The binder covers a patch of strands and loops on an effector protein from Ceratobasidium sp. AG-Ba, where aliphatic and aromatic side chains lie among polar groups. It is an 86-residue minibinder that meets this surface mainly through helices 3 and 4.

Target sequence: MRFTSYILAASAALLGSGVVQGLTINPKTITPPKHLYSFSLKFTDNYAFSGPLGYRVGLGLTGGDMTAPNGTLIGKFIPGIGGETGIIDTNNNLQIDVRGYVKFADEPNSYAFLHITGVGPLAGKPYDAHHIETNSTTRSAWNTYFVVANVTLVNPALLIGDAFAWSTSA

Starting binder: MDFSRFSIEELIEFLVEADDDEDAERIFQAYRDRRAEKGADPEKTESILIFLVFAYGNLRKERDDPDGDPAQIEGIRAHIRRIAAL

Structure prediction before any mutation:
């Protein structure tokens, strides 16, 4: 018991000043992110193989929609480019790795690239992060947003979700 | 075949050897029933079944291909067993 107390005290001292570095006495809260868009992803039939990291899945992207929070269509996923290249790992975690390109329907010559990554239990609802890169002038702020989404796999060819953003520029 | 009397583990061993999609459908229903009898969350069961149907389809494609890879067949079977145990 006394040896355990010395170990804990030494560990606290090694981690810095009166507030242990990496430990916060009064942690800041995270505000809820704002609904940025809803989306669907449509996929081909799959290619899959068992490999050393798990069950590797490959799905081509055949389309999908992006809608504003009010339900207005704002973009479409371009069929034939991108897709799902994730894995169901040996611990049955879904490791999401999707790339897609959006053509904005309400702005001419305006596109976004989305790189979607995430982890979740296979039998749950995974969360994912959306990295967004766009040439949109009206949505240029999206280039600096931190975006998270909840997702639902409706069937093997259809995923739907809602994406929420924290703005870095407030 | 009547799959109603089998455990989940037995059902999955039938599934990984199934060569009749009608039998596979009966196995999926029996799997659903066994999970319900054990008090499993039906939403979780349906999520697992989506992936089981997906993996079964991939198993059949590889096994039915005259050039199918035995190592891939066994790897897909192992995958099915892993996710069915959730």
């Amino acid at each position: 018991m006394r040896f355990t107390s010395y170990i804990l005290a030494a560990s606290a001292a090694l981690l810095g000043s009166g507030v242990v570095q990496g430990l916060t006495i009064n942690p800041k809260t995270i505000t809820p992110p704002k609904h940025l868009y809803s989306f669907s992803l449509k996929f081909t039939d799959n290619y899959a193989f068992s490999g050393p990291l798990g069950y590797r899945v490959g799905l081509g992207l055949t389309g999908g929609d992006m809608t504003a929070p009010n339900g207005t269509l704002i973009g479409k996923f371009i069929p034939g480019i991108g897709g799902e290249t994730g894995i169901i790992d040996t611990n049955n975690n879904l490791q999401i790795d999707v790339r897609g390109y959006v053509k904005f329907a309400d702005e001419p010559n305006s596109y976004a690239f989305l790189h979607i990554t995430g982890v979740g239990p296979l039998a749950g609802k995974p969360y994912d992060a959306h990295h967004i890169e766009t040439n949109s002038t009206t949505r240029s702020a999206w280039n600096t947003y931190f975006v998270v989404a909840n997702v639902t796999l409706v069937n093997p060819a259809l995923l739907i979700g809602d994406a929420f953003a924290w703005s870095t520029s407030a | 075949m009547d799959f109603s009397r089998f455990s989940i583990e037995e059902l999955i061993e039938f599934l990984v050897e199934a060569d009749d999609d009608e039998d596979a459908e009966r196995i999926f229903q029996a799997y659903r029933d066994r999970r319900a009898e054990k008090g499993a969350d039906p939403e979780k069961t349906e999520s697992i079944l989506i992936f089981l149907v997906f993996a079964y389809g991939n198993l059949r494609k590889e096994r039915d291909d005259p050039d199918g890879d035995p190592a891939q067949i066994e790897g897909i079977r192992a995958h099915i067993r892993r996710i069915a145990a959730l």

All structures and effects on binding described here are computer predictions, not laboratory measurements. Each step mutates the working design, the best binder so far. Mutated residues belong to the binder, and the partners they touch belong to the target.

## Step 1

Problem: Lysine 44 to glutamate, histidine 79 to arginine, arginine 82 to glutamate and leucine 86 to arginine come together. Lys44 touches target Ala123, His79 touches Tyr55 and Ile88, Arg82 hydrogen-bonds through its backbone to Asn92, and Leu86 meets Asn92 and Leu122. What happens?

Solution: The set is predicted to be severely damaging, leaving no reliable pose. Placing charges against hydrophobic surface may be costly.

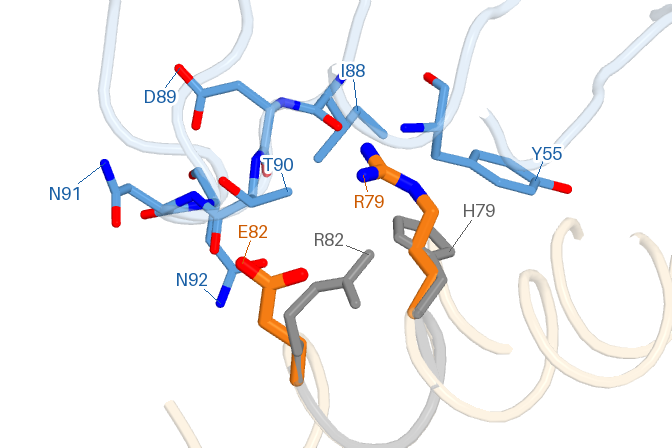
Histidine 79 to arginine and arginine 82 to glutamate are overlaid on the earlier pose, with old side chains gray, new ones orange, and target residues including Tyr55, Ile88 and Asn92 blue. In every panel, a dashed line is a polar contact in that particular model; only those that persist from model to model count as bonds in the text.

## Step 2

Problem: Asn58 in helix 3 hydrogen-bonds to target Asn46 and Tyr55, while His79 in helix 4 rests against Tyr55 and Ile88. How do asparagine 58 to aspartate and histidine 79 to phenylalanine fare?

Solution: They are predicted to improve binding and are carried forward. Both keep their partners, Asp58 also leans on Tyr55, and binder Arg82 now bonds to Asn92 and the Asp89 backbone. Aspartate may accept hydrogen bonds more strongly, and phenylalanine may better suit nonpolar neighbours.

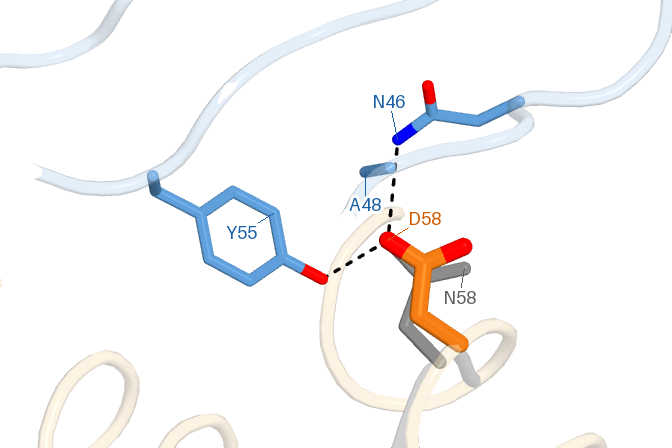
Asparagine 58 to aspartate is shown with target Asn46, Ala48 and Tyr55.

## Step 3

Problem: Ile48 touches target Ala123, while Arg82 lies against Thr90 and bonds to Asp89 and Asn92. What follows from isoleucine 48 to methionine and arginine 82 to threonine?

Solution: The pair is expected to hurt. Met48 adds contact with Leu122, but Thr82 only grazes Asn92, probably being too short for arginine's hydrogen bonds.

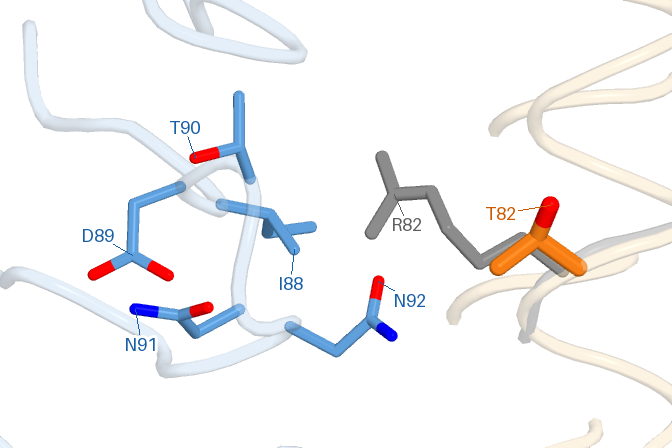
Arginine 82 to threonine is shown with target Asp89, Thr90 and Asn92.

## Step 4

Problem: Phe51 in helix 3 nestles among target Ile88, Leu122 and Leu153, and Phe79 spans Tyr55 and Ile88. What do phenylalanine 51 to tyrosine and phenylalanine 79 to leucine do?

Solution: They are predicted to impair binding. Tyr51 keeps only Leu122, and Leu79 only Tyr55. The added hydroxyl may fit poorly, while leucine offers less surface.

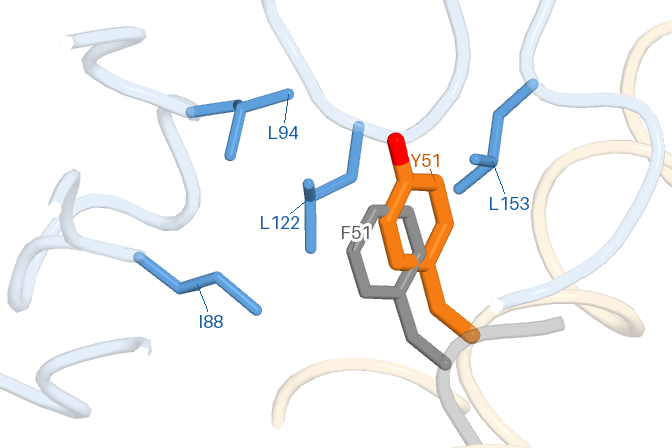
Phenylalanine 51 to tyrosine is shown with target Ile88, Leu122 and Leu153.

## Step 5

Problem: Isoleucine 48 to serine alters a contact with target Ala123, and arginine 82 to histidine alters the partner of Asp89, Thr90 and Asn92. What is expected?

Solution: The pair is expected to hurt badly, and the binder cannot be placed with confidence. Serine's small size and histidine's shorter reach could both contribute.

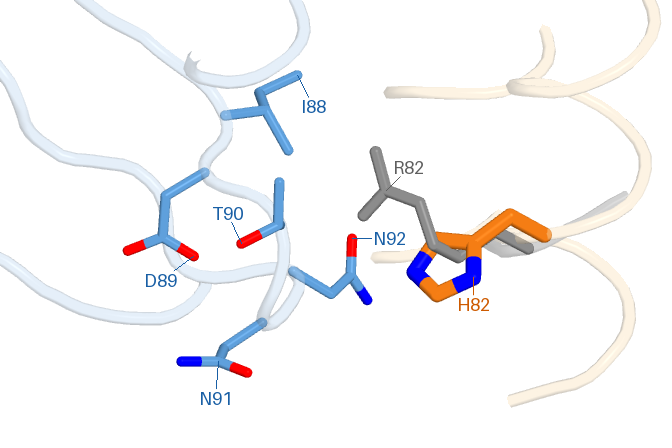
Arginine 82 to histidine is shown with target Asp89, Thr90 and Asn92.

## Step 6

Problem: Asp58 bonds to target Asn46 and Tyr55, and Gln72 in helix 4 to the Ser50 backbone. What about aspartate 58 to glutamate with glutamine 72 to tyrosine?

Solution: Binding is predicted to be greatly impaired, with no dependable pose. The larger side chains may not fit these polar contacts.

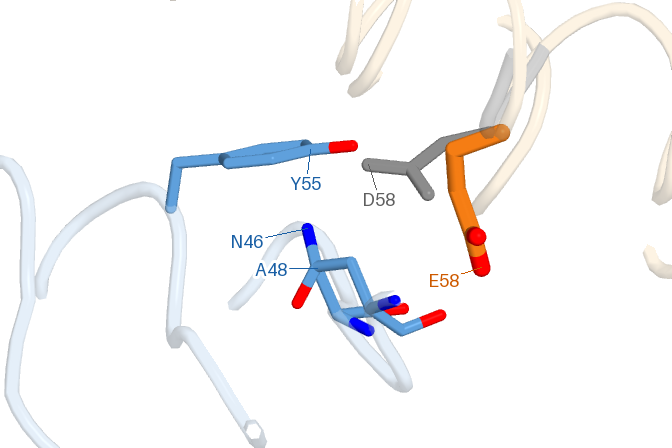
Aspartate 58 to glutamate is overlaid on the earlier pose beside target Asn46, Ala48 and Tyr55.

## Step 7

Problem: Asp58 bonds to target Asn46 and Tyr55, whereas Ile83 merely brushes Asn92 and Leu122. How do aspartate 58 to valine and isoleucine 83 to methionine fare?

Solution: They are predicted to be very damaging, and no convincing complex emerges. A likely cause is that valine's side chain cannot hydrogen-bond.

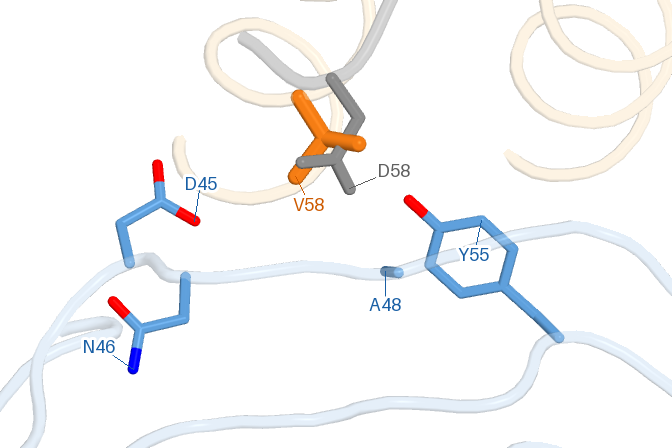
Aspartate 58 to valine is shown with target Asn46 and Tyr55.

## Step 8

Problem: In helix 3, Ser47 touches target Ala123, and Phe54 touches Asn46, Leu59 and Pro156. What follows from serine 47 to asparagine and phenylalanine 54 to methionine?

Solution: The pair is predicted to be advantageous and joins the working design. Asn47 bonds to the backbone of Ala123 and Gly124, while Met54 trades Leu59 for Tyr55. The amide's reach and methionine's flexibility may both help.

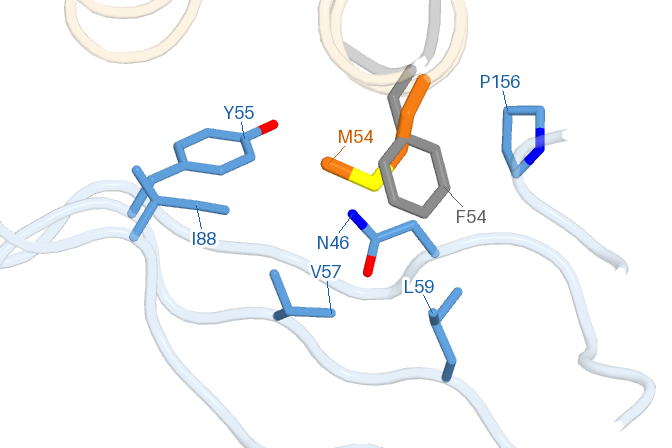
Phenylalanine 54 to methionine is shown with target Asn46, Tyr55, Leu59 and Pro156.

## Step 9

Problem: The mutations are phenylalanine 51 to isoleucine, valine 53 to isoleucine, lysine 61 to tryptophan and phenylalanine 79 to valine. Phe51 contacts target Ile88, Leu94, Leu122 and Leu153, Val53 grazes Pro156, Lys61 bonds to the Asn46 backbone, and Phe79 spans Tyr55 and Ile88. What results?

Solution: The set is expected to hurt greatly. Ile51 loses Leu94 and Leu153, Ile53 still grazes Pro156, Trp61 finds no lasting partner, and Val79 loses Ile88. The smaller residues probably underfill the hydrophobic patch.

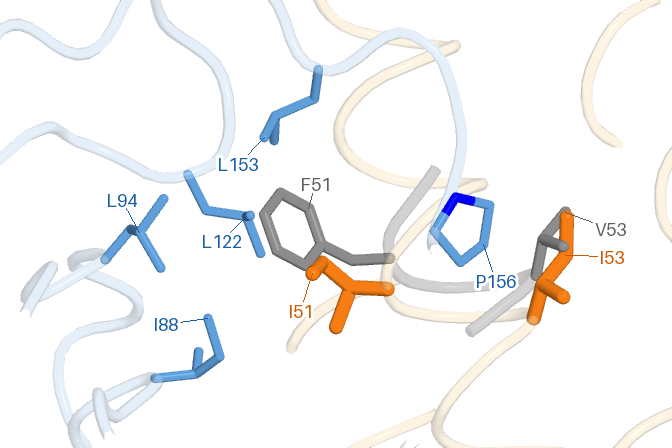
Phenylalanine 51 to isoleucine and valine 53 to isoleucine are shown with target Ile88, Leu122 and Pro156.

## Step 10

Problem: Phe51 sits in the target's leucine-rich patch, Ile76 and Phe79 touch Tyr55, and Arg82 bonds to Asp89 and Asn92. What do phenylalanine 51 to tyrosine, isoleucine 76 to phenylalanine, phenylalanine 79 to proline and arginine 82 to lysine do?

Solution: They are predicted to impair binding severely. Tyr51 and Pro79 lose Ile88, Phe76 only skims Ala48 and Tyr55, and Lys82 loses the hydrogen bonds. Proline may also distort helix 4.

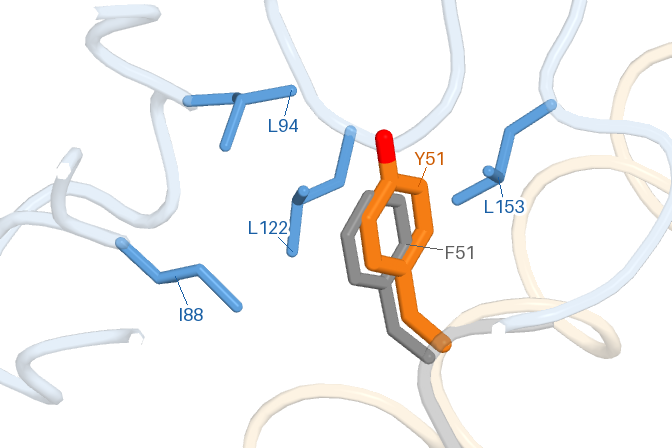
Phenylalanine 51 to tyrosine is shown with target Ile88, Leu94, Leu122 and Leu153.

## Step 11

Problem: Met54 touches target Asn46, Tyr55 and Pro156, and Phe79 touches Tyr55 and Ile88. What about methionine 54 to glutamine with phenylalanine 79 to leucine?

Solution: This is predicted to be highly damaging. Gln54 retains only Pro156, and Leu79 only Tyr55. A polar amide may be a poor substitute for methionine's nonpolar tip.

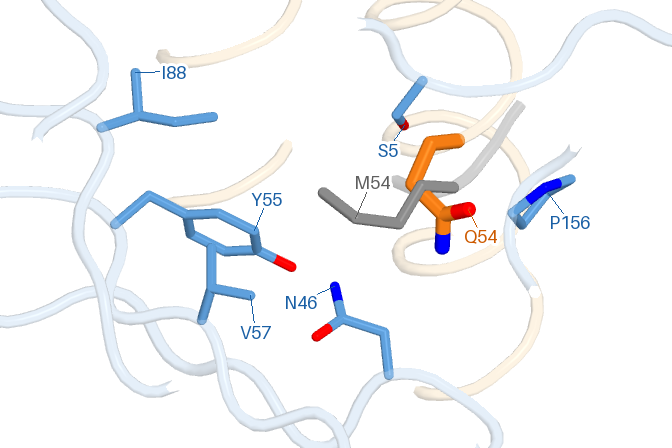
Methionine 54 to glutamine is shown with target Asn46, Tyr55 and Pro156.

## Step 12

Problem: Lys44 touches target Ala123, Ile50 meets Leu153 and Pro156, Phe51 occupies the leucine-rich patch, and Ile83 brushes Asn92 and Leu122. How do lysine 44 to glutamate, isoleucine 50 to valine, phenylalanine 51 to histidine and isoleucine 83 to alanine fare?

Solution: Together they are expected to help, and all are kept. Glu44 and Ala83 have unchanged partners, Val50 trades Pro156 for Asn155, and His51 holds Ile88, Leu94 and Leu122 but loses Leu153. Binder Arg82 gains a bond to the Ile88 backbone. Smaller residues may let the helices settle better, though the contacts give no clear explanation.

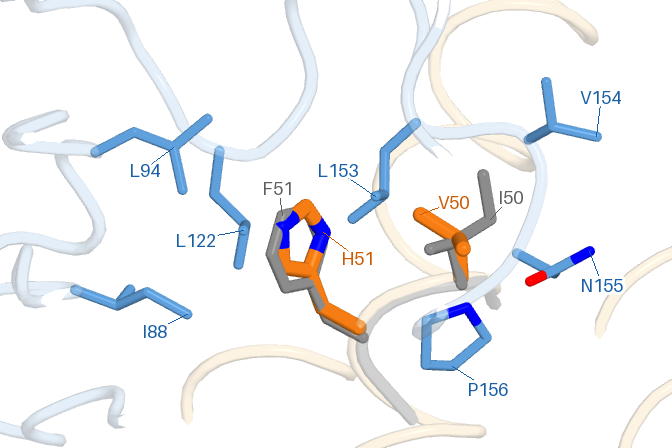
Phenylalanine 51 to histidine and isoleucine 50 to valine are shown with target Ile88, Leu122, Leu153 and Asn155.

## Step 13

Problem: Glu43 forms a salt bridge with target Lys125, Asp58 bonds to Asn46 and Tyr55, Lys61 to Asn46, and Arg82 to Ile88, Asp89 and Asn92. What follows from glutamate 43 to lysine, aspartate 58 to asparagine, lysine 61 to arginine and arginine 82 to lysine?

Solution: Binding is predicted to be sharply impaired. Asn58 and Arg61 preserve their hydrogen bonds, but the salt bridge disappears, and Lys82 bonds to Thr90 instead of Ile88 and Asp89. Repulsion from Lys125 and the loss of arginine's branched tip are plausible causes.

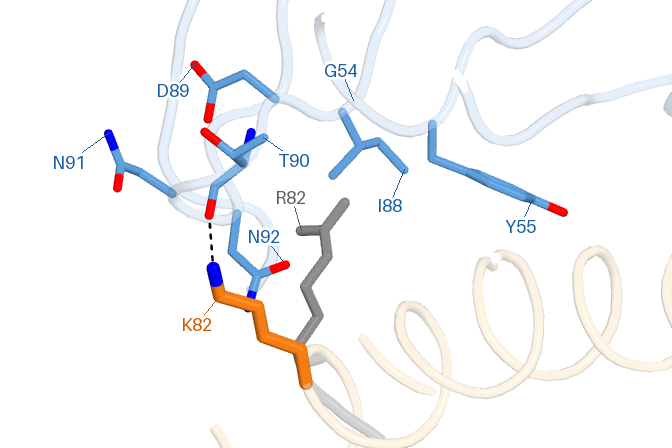
Arginine 82 to lysine is shown with target Ile88, Asp89, Thr90 and Asn92.

## Step 14

Problem: Val53 rests on target Pro156, while Gln72 touches Phe49 and bonds to the Ser50 backbone. What do valine 53 to alanine and glutamine 72 to asparagine do?

Solution: They are predicted to be tolerated, without gain, so the working design stays. Ala53 only grazes Pro156. Asn72 keeps Phe49 and bonds to the Ala48 backbone instead, which may compensate.

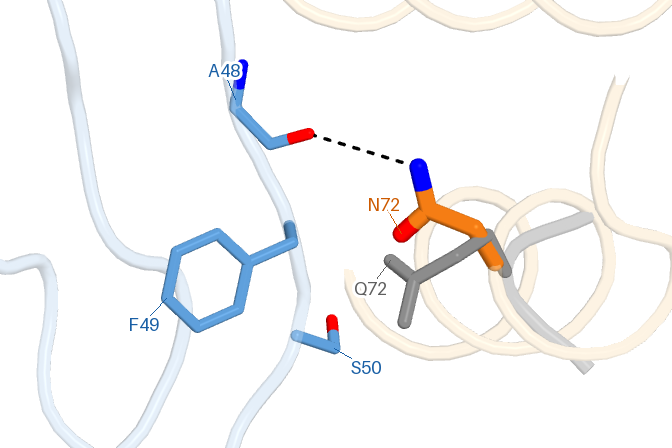
Glutamine 72 to asparagine is shown with target Ala48, Phe49 and Ser50.

## Step 15

Problem: Glu25 in helix 2 has no stable partner, and the terminal Leu86 touches target Asn92 and Leu122. What about glutamate 25 to aspartate with leucine 86 to isoleucine?

Solution: The pair is expected to be neutral and is not kept. Asp25 stays out of contact, and Ile86 keeps both partners, probably because its bulk resembles leucine's.

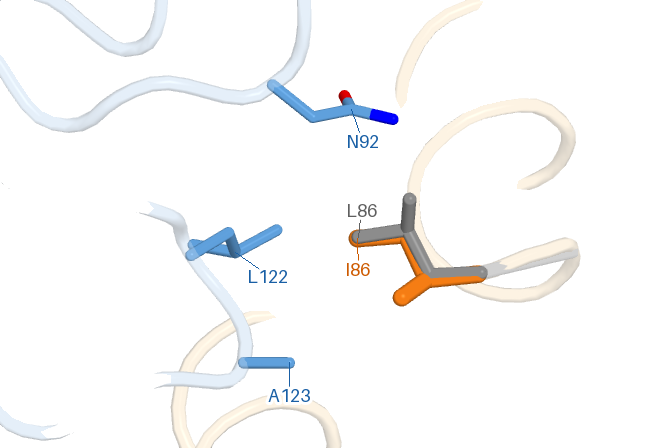
Leucine 86 to isoleucine is shown with target Asn92, Leu122 and Ala123.

## Step 16

Problem: Valine 53 to alanine, at target Pro156, is paired with leucine 86 to isoleucine, at Asn92 and Leu122. What results?

Solution: Predicted binding hardly changes, and neither is adopted. Ile86 keeps its partners while Ala53 nearly loses Pro156, suggesting that this contact contributes little.

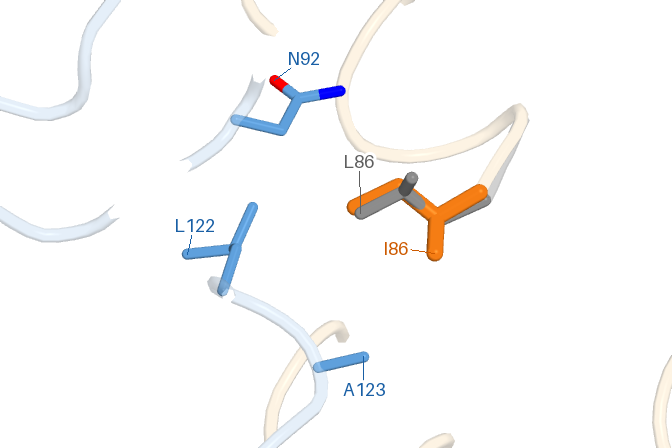
Leucine 86 to isoleucine appears beside target Asn92, Leu122 and Ala123.

## Step 17

Problem: Met54 touches target Asn46, Tyr55 and Pro156, and Phe79 spans Tyr55 and Ile88. How do methionine 54 to phenylalanine and phenylalanine 79 to leucine fare?

Solution: They are predicted to be damaging. Leu79 keeps both partners, but Phe54 exchanges Asn46 and Tyr55 for Leu153 and Asn155, and binder His51 loses Ile88 and Leu94. The rigid ring may disturb neighbouring packing.

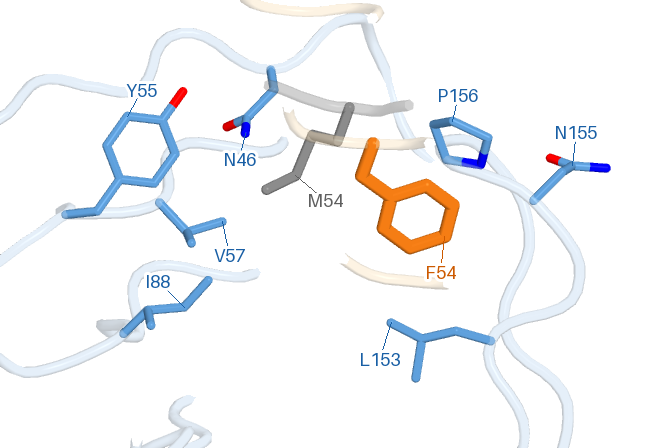
Methionine 54 to phenylalanine is shown with target Asn46, Tyr55, Leu153 and Pro156.

## Step 18

Problem: Ala84 in helix 4 has no consistent partner, and Leu86 touches target Asn92 and Leu122. What follows from alanine 84 to glycine and leucine 86 to isoleucine?

Solution: The pair is predicted to be tolerated, leaving the working design in place. Gly84 makes no lasting contact and Ile86 keeps its partners. Binder His51 loses Leu94, apparently at little cost.

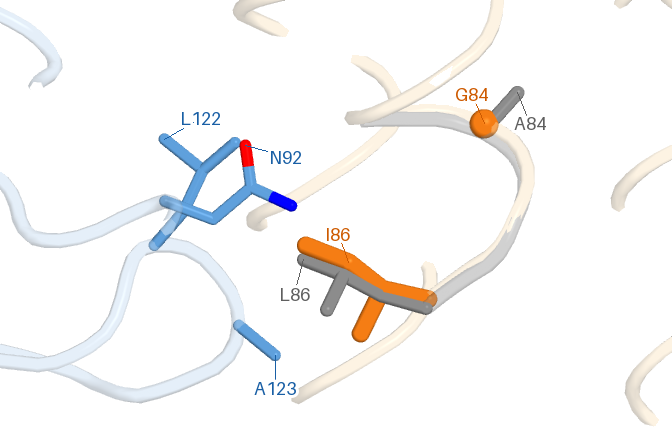
Leucine 86 to isoleucine and alanine 84 to glycine are shown with target Asn92, Leu122 and Ala123.

## What the target wants

The best design combines steps 2, 8 and 12 and is predicted to improve greatly on the starting binder.

Final binder: MDFSRFSIEELIEFLVEADDDEDAERIFQAYRDRRAEKGADPEETENILVHLVMAYGDLRKERDDPDGDPAQIEGIRAFIRRAAAL

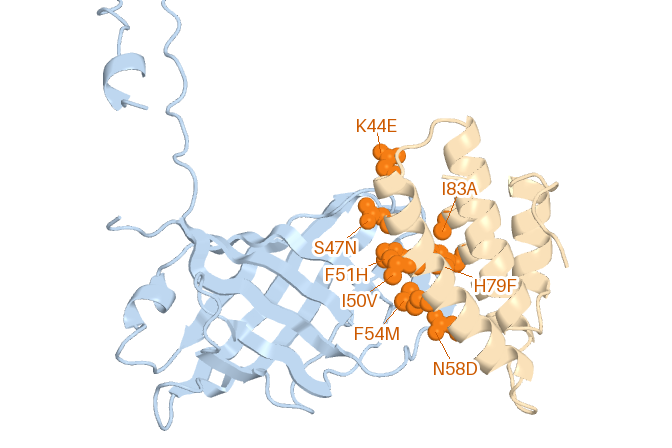
The final complex shows the target in pale blue, the binder in pale orange, and side chains that differ from the start as orange spheres.

Because mutations always come in groups, individual preferences are inferences. At the centre, the predictions favor histidine or phenylalanine at binder position 51 against target Ile88 and Leu122, flexible Met54 between target Tyr55 and Pro156, and aromatic Phe79 across target Tyr55 and Ile88, with binder Ile76 alongside.

Around these, they favor polar groups of suitable reach: binder Asn47 for the backbone of target Ala123 and Gly124, Asp58 for Asn46 and Tyr55, Arg82 for the stretch from Ile88 to Asn92, and Glu43 opposite Lys125. Binder positions 25, 53, 72, 84 and 86 accept the modest changes tried.

The predictions disfavor combinations that replace binder Arg82 or Phe79, or that place lysine at 43, tyrosine or isoleucine at 51, glutamine at 54, or glutamate or valine at 58.